# Reshaping a minibinder for a BrnT family toxin

The binder covered a two-part surface on a BrnT family toxin from Archaeoglobales: an N-terminal strand with backbone groups available for pairing, and a neighbouring helical face bearing hydrophobic and acidic side chains. All structures and binding outcomes here were predicted by computation, not measured.

Target sequence: MRLVVKHHIAMKIAKKHGVAVAEVFEVLEGDFLYMRVKGNRYRIIGKTLGGRFLTIFVDKKGQIYELVTARDSTDSEKRLYKKKMEG

Starting binder, 64 residues: MPNWELELVIDRDDGDGRRLTVYYRDLDTNTRGIVSEEFSSSKEARREVVAKISAFLDRVEAAA

Computed backbone of the complex, before any changes:
């Protein structure tokens, strides 16, 4: 998997959602759910090493992904993660 | 204003390991480099990559 994070996206997620780029990478290095939401956009749901649930949106552009945004997961997204990752 | 990109590359192998590489690109000077490279899927290796990314970004921010 290859993910590009542009500077302005890194600043946006820090200011709007309190999410560091390092936390996005923690999620992607672990076990995560991913699903297409529309067109080339995917939603990723996973946990940081500290146990924070993040929902991450990326755009697939050929063989790479670009970070669109990242935020704390909603309660329904956490429940989906727990259901899929363990029964 | 800082003008950079990071690229995370995760290459999974057949075994228990994976290669985790973080590349940096300064778009103002068009310079490129490796921020971190790790050949393990352990929690310790993941923490190391994260620590190197955080330290690197702090240095870039301070130099800008």
């Amino acid at each position: 998997m290859r993910l590009v994070v542009k500077h302005h996206i890194a600043m946006k997620i820090a200011k709007k959602h309190g999410v560091a780029v390092a936390e996005v990478f923690e999620v992607l290095e672990g076990d995560f759910l991913y699903m297409r939401v529309k067109g080339n956009r995917y939603r990723i749901i996973g946990k940081t090493l500290g146990g924070r649930f993040l929902t991450i949106f990326v755009d697939k552009k050929g063989q790479i992904y670009e970070l669109v945004t990242a935020r704390d997961s909603t309660d329904s997204e956490k429940r989906l993660y727990k259901k899929k990752m363990e029964g | 204003m800082p003008n950079w990109e990071l690229e995370l590359v995760i290459d999974r192998d057949d075994g228990d390991g994976r290669r985790l590489t973080v590349y940096y690109r300064d778009l103002d000077t068009n310079t490129r480099g490796i921020v971190s490279e790790e050949f393990s899927s352990s929690k310790e290796a993941r923490r190391e990559v994260v620590a190197k990314i955080s330290a690197f970004l702090d240095r870039v921010e301070a130099a800008a």

The binder's first strand lay alongside the target's, with W4, L6, L8 and I10 forming backbone hydrogen bonds to target H7, V5, L3 and M1, respectively. Its second strand and helix covered target F25, E26 and E29. Each round began from the best design so far, called the parent sequence.

## Round 1: R46→D

R46→D, in the binder's helix, sharply decreased predicted affinity. Arginine had hydrogen-bonded to the backbone of target E26 and rested against E29 and L49. With aspartate, no reliable complex emerged, plausibly because its negative charge faced two glutamates.

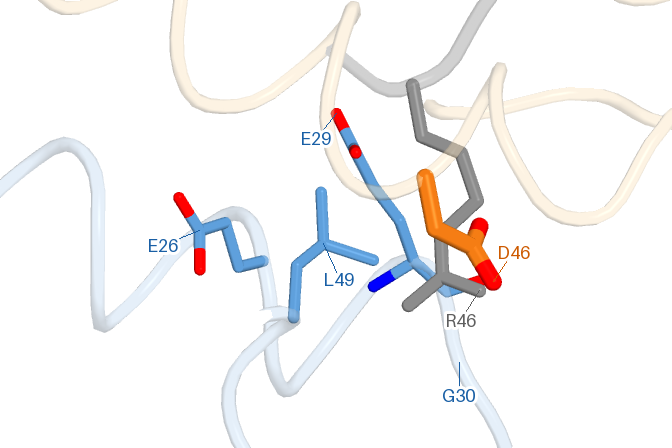
R46→D overlaid on the parent's pose, with the old side chain gray, the new one orange, and target E26, E29 and L49 blue. The close-ups each come from a single predicted structure, whose polar contacts are dashed; the text counts only contacts that most of the models share.

## Round 2: I10→Y

Computed binding went down with I10→Y, in the first strand. Tyrosine preserved isoleucine's contacts with target M1, L28 and E29, and added hydrogen bonds to the backbones of the latter two. These contacts did not explain the decline.

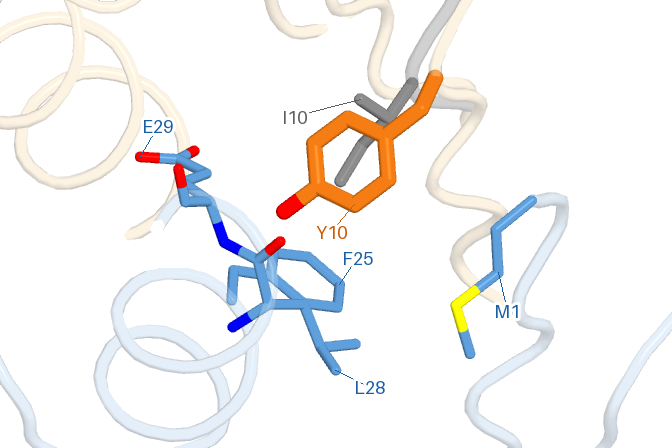
I10→Y beside target M1, F25, L28 and E29.

## Round 3: V22→R

The second-strand substitution V22→R was predicted to be very harmful. Valine had lain against target F25, and the variant could not be placed with confidence. A long, charged side chain probably suited this hydrophobic spot poorly.

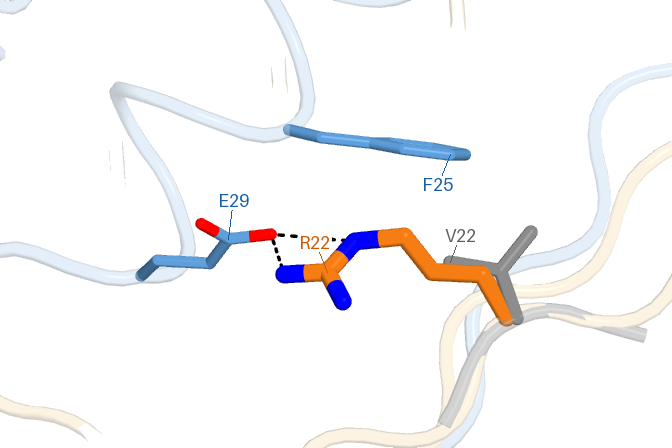
V22→R overlaid on the parent's pose, near target F25 and E29.

## Round 4: L20→G

Predicted affinity decreased with L20→G, also in the second strand. Leucine had leaned on target E29, which glycine hardly reached. Binder F39 gained contact with that glutamate, but R18 lost its hydrogen bond to it, and W4 left target A10. Glycine may have loosened the sheet.

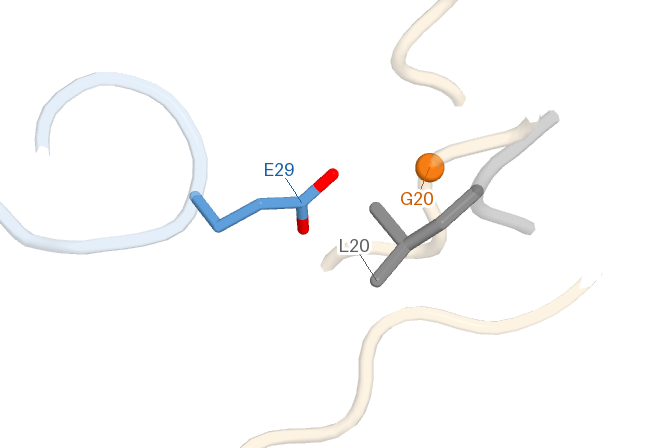
L20→G next to target E29.

## Round 5: E5→W/L6→R

With E5→W/L6→R in the first strand, computed binding fell steeply. E5 had touched target V4 and K6, while L6 had paired with V5 and contacted F25. No dependable binding mode remained. Arginine near the aromatic ring was a possible cause, although neither substitution was tested alone.

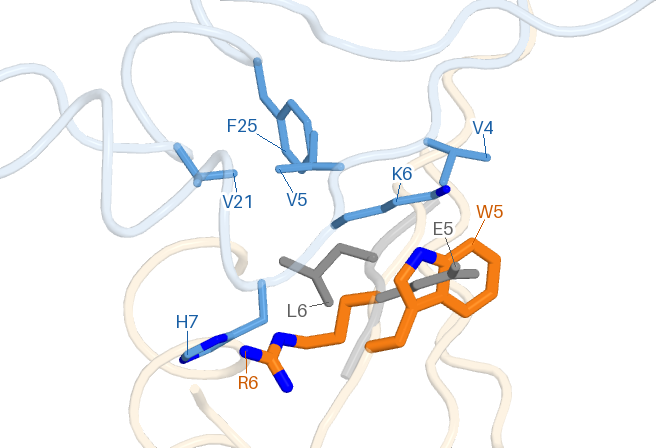
E5→W/L6→R overlaid on the parent's pose, with target V4, V5, K6 and F25.

## Round 6: L6→F/L8→M

L6→F/L8→M greatly decreased predicted affinity. Both first-strand leucines had met target F25, and L8 had also reached L28. The replacements were still hydrophobic, yet the complex became uncertain, suggesting that shape mattered here too.

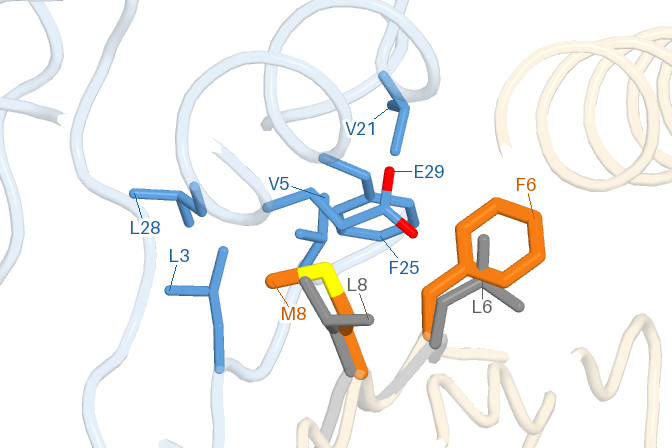
L6→F/L8→M among target L3, V5, F25 and L28.

## Round 7: V50→S

Predicted affinity increased with V50→S, in the helix. Valine had simply rested against target E26, whereas serine kept the contact and added a hydrogen bond. Binder I53 also reached target A22. A small hydroxyl donor seemed a better partner for the carboxylate than valine's methyl groups, and this variant became the parent sequence.

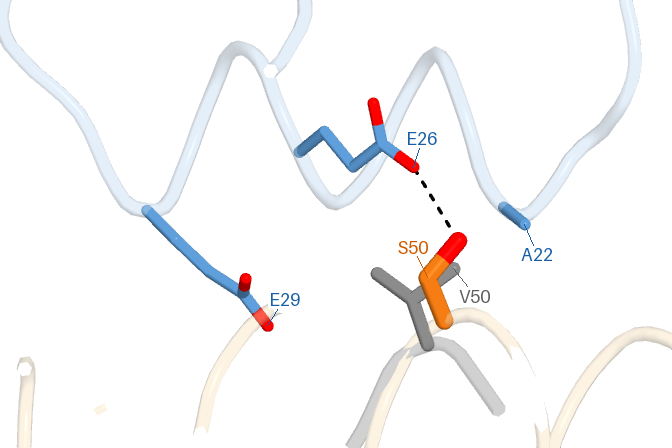
V50→S facing target A22, E26 and E29.

## Round 8: L6→V/I10→M

Computed binding went up substantially with L6→V/I10→M. Both first-strand positions retained their backbone pairing. V6 now nestled against target V5, while M10 kept isoleucine's contact with L28 and added packing against M1 and F25. Methionine's flexible, unbranched chain probably reached further across this hydrophobic patch.

Elsewhere, binder R18 formed a salt bridge with target E29 and L20 met F25, although L8 withdrew from F25 and L28. The gain belonged to the pair, and both substitutions were carried forward.

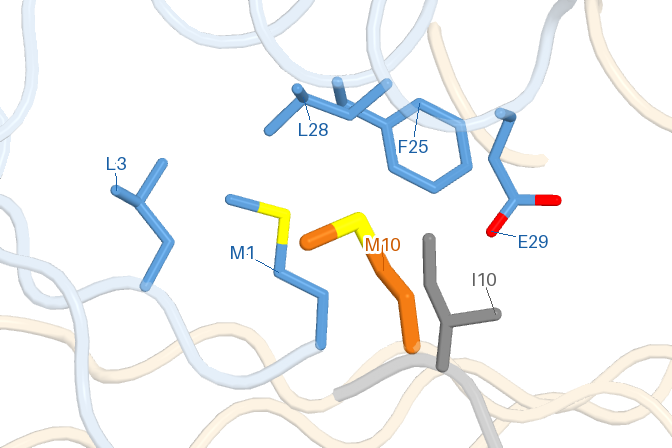
I10→M amid target M1, L3, F25 and L28.

## Round 9: E5→V/R47→M

E5→V/R47→M was predicted to be strongly harmful. E5, on the first strand, had contacted target K6, while R47, on the helix, had only grazed L49. The variant lacked a credible placement. Losing an acid beside the lysine may have contributed, but the two effects could not be separated.

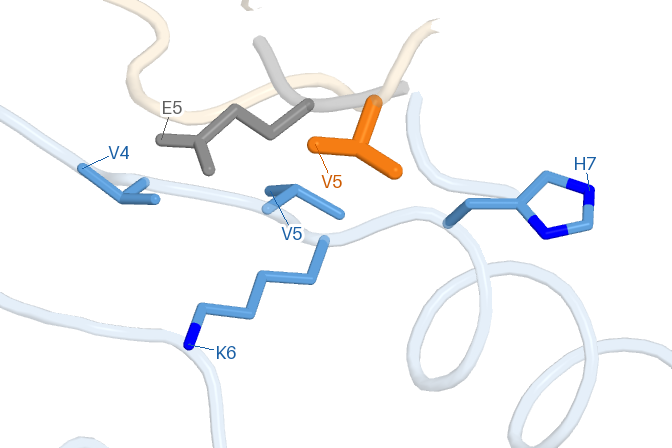
E5→V overlaid on the parent's pose, along target V4 to H7.

## Round 10: M10→V

M10→V caused a large decrease in predicted affinity. Methionine had spanned target M1, F25 and L28, but valine held no lasting contact. The binder shifted, and its R12 and R18 lost a hydrogen bond and a salt bridge, respectively, to target E29. This single substitution supported the inference that methionine's reach helped anchor the strand.

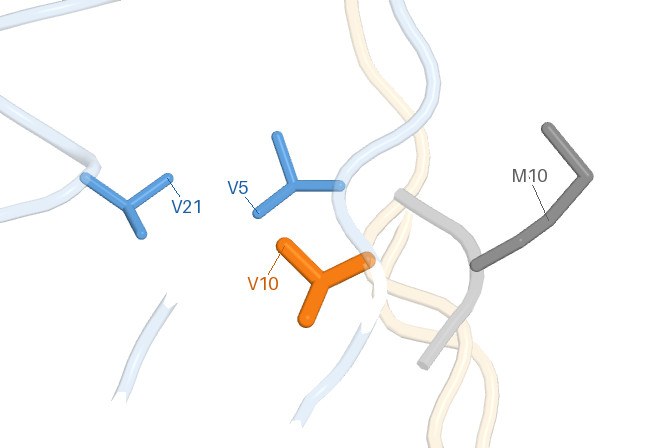
M10→V with the old binder laid onto the new pose, near target V5 and V21.

## Round 11: P2→A/E5→P

Computed binding dropped heavily with P2→A/E5→P. P2, in the N-terminal loop, had engaged target H7, and E5 had touched K6; neither replacement kept a stable contact. The strand slipped out of register, with binder L8 replacing V6 opposite target V5. Proline, which lacks an amide hydrogen and restricts the backbone, may have distorted the strand.

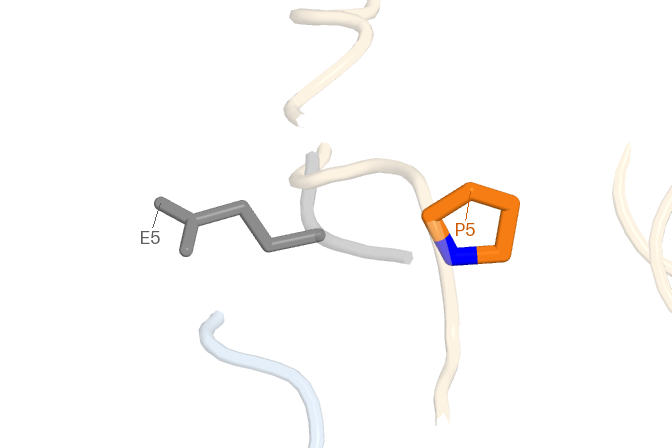
E5→P with the old binder laid onto the new pose and no target residue close enough to draw.

## Round 12: V49→A/S50→K

The helix pair V49→A/S50→K lowered predicted affinity severely. Both original residues had touched target F25, and S50 had hydrogen-bonded to E26. Although lysine offered a complementary charge, no trustworthy complex resulted. Its bulk, alanine's reduced packing, or both could have been responsible.

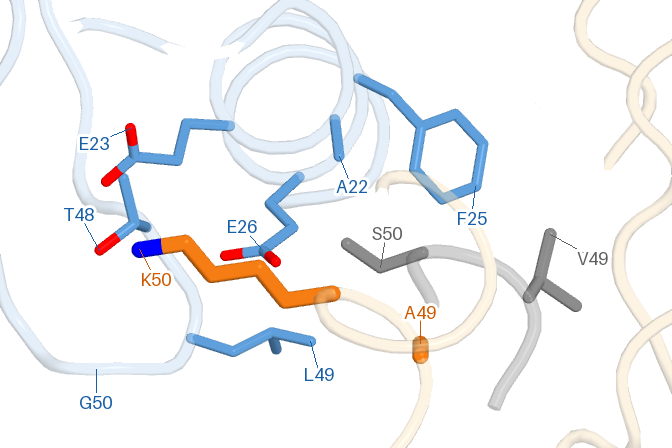
V49→A/S50→K overlaid on the parent's pose, by target A22, F25 and E26.

## Round 13: E5→H/L20→F

E5→H/L20→F was predicted to do considerable harm. Histidine kept the contact with target K6 and added V4, while phenylalanine lay against E29 instead of F25. Binder M10 also lost F25, and the R18 salt bridge to E29 broke. The larger ring may have disturbed this cluster, though histidine's part was unresolved.

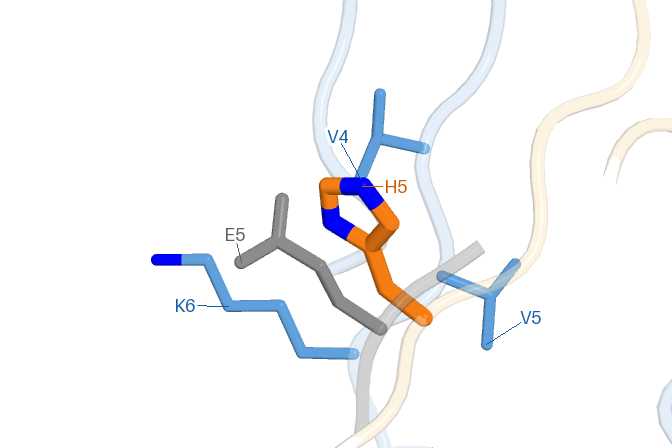
E5→H alongside target V4, V5 and K6.

## Round 14: R46→S/E61→K

Predicted affinity decreased sharply with R46→S/E61→K. These helix positions had held separate parts of the site, R46 touching target L49 and E61 hydrogen-bonding to H7. The variant's placement was uncertain, and either loss might have mattered.

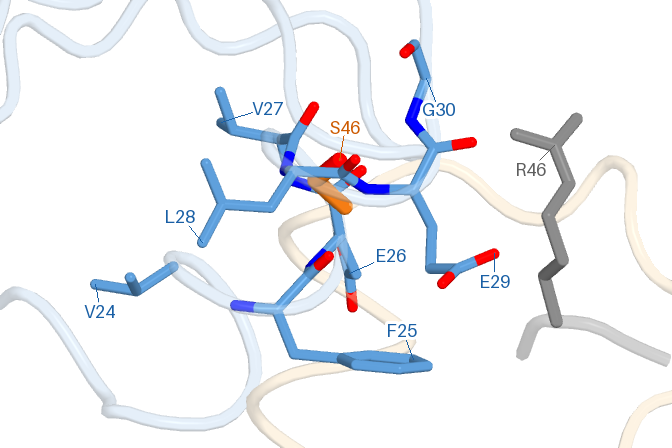
R46→S overlaid on the parent's pose, near target F25, E26 and E29.

## Round 15: S50→N

S50→N sent computed binding far down. Serine had fitted against target F25 while hydrogen-bonding to E26. Asparagine could also donate hydrogen bonds, but gave no convincing complex, suggesting that this position needed small size along with polarity.

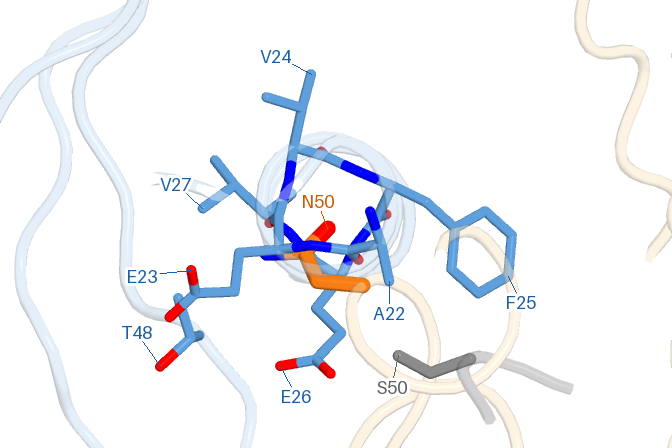
S50→N overlaid on the parent's pose, beside target A22, F25 and E26.

## Round 16: E61→K

On its own, E61→K was predicted to be highly harmful. Glutamate's hydrogen bond to target H7 vanished, and lysine found no steady partner. Farther away, binder M10 lost its packing against target M1 and F25. The histidine apparently favored an acceptor, a role lysine could not fill. This substitution could have accounted for round 14, leaving the effect of R46→S unknown.

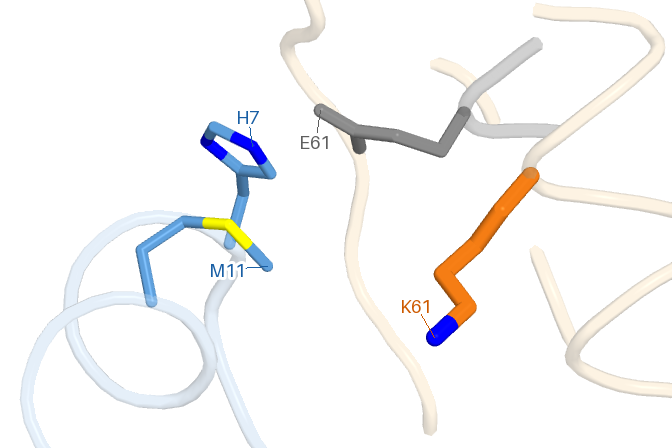
E61→K near target H7 and M11.

## Round 17: F39→Y/R46→I

F39→Y/R46→I was predicted to be helpful. On the third strand, tyrosine preserved phenylalanine's contacts with target F25 and E29 and added a hydrogen bond to E29. On the helix, isoleucine kept arginine's contact with target L49 and also met E29. The hydroxyl probably satisfied a polar group while isoleucine covered nearby nonpolar surface. Neither effect was isolated, and both substitutions entered the parent sequence.

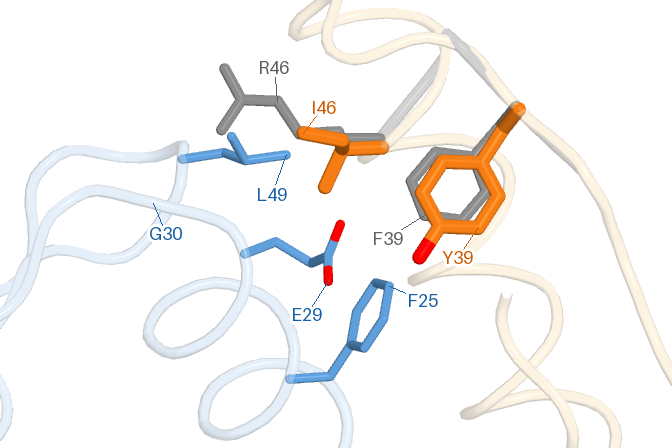
F39→Y/R46→I around target F25, E29 and L49.

## Round 18: K43→R/V49→A

Computed binding went down steeply with K43→R/V49→A, both in the helix. Arginine touched target L49 as lysine had, but alanine gave up valine's contact with F25. Binder V6 and L8 gained contact with that ring while M10 lost it, hinting that the smaller side chain had rearranged the packing.

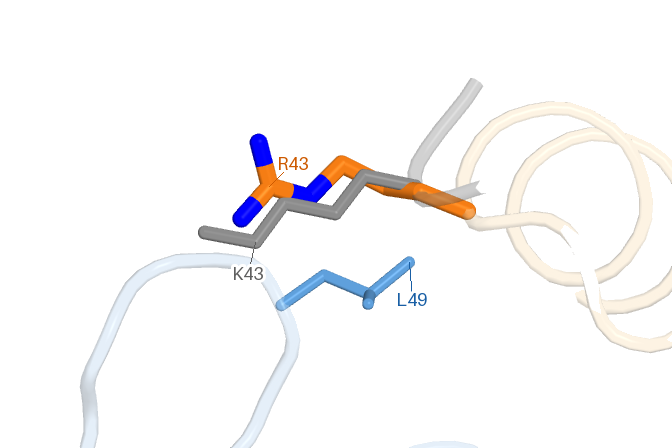
K43→R beside target L49.

## Round 19: V6→L/K43→R

V6→L/K43→R produced a large drop in predicted affinity. Leucine maintained the pairing with target V5, and arginine added a hydrogen bond to the backbone of target L49. However, binder E5 lost its packing on target K6, as did E7 on R2 and V4. Leucine may have displaced the strand, but K43→R, shared with round 18, could have contributed to both declines.

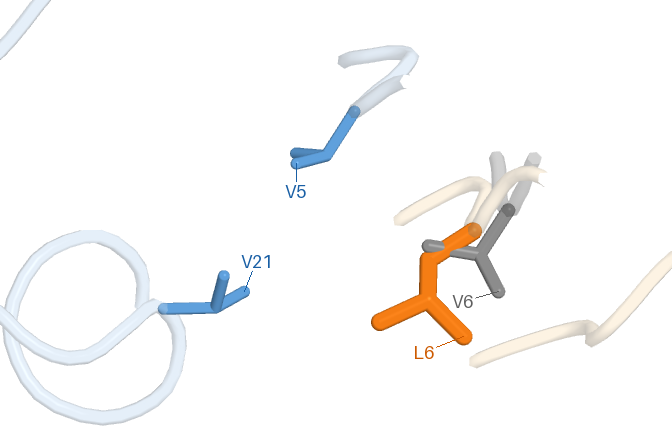
V6→L near target V5 and V21.

## The resulting design: L6→V/I10→M/F39→Y/R46→I/V50→S

The best design came from round 17 and included the substitutions from rounds 7 and 8. Its interface was modelled with confidence, and its predicted binding far exceeded that of the starting binder.

Final sequence: MPNWEVELVMDRDDGDGRRLTVYYRDLDTNTRGIVSEEYSSSKEAIREVSAKISAFLDRVEAAA

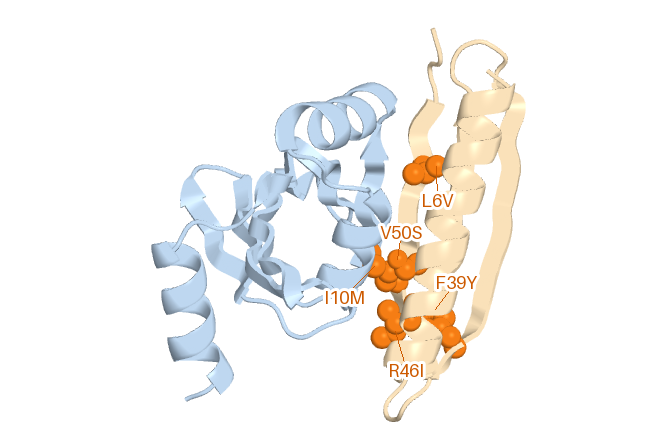
The whole final complex, with the target pale blue, the binder pale orange and side chains that differ from the start as orange spheres.

## What the target wanted from a binder

The predictions favored a strand paired in register through binder positions 4, 6, 8 and 10, with compact valine at 6 accompanying long, flexible methionine at 10. Around target F25, they favored aliphatic side chains such as binder L20, V22 and V49. Polar partners completed the site: a small serine at 50 for target E26, glutamate at 61 for H7, and R12, R18 and Y39 for E29, with I46 alongside.

Modelled binding suffered with arginine at 22, aspartate at 46, lysine at 61, glycine at 20, asparagine at 50, and valine or tyrosine at 10. Every replacement of binder E5 also fared poorly, though always with a second substitution. Extra hydrogen bonds did not guarantee a predicted gain; the favored designs combined them with side chains sized to fit around target F25.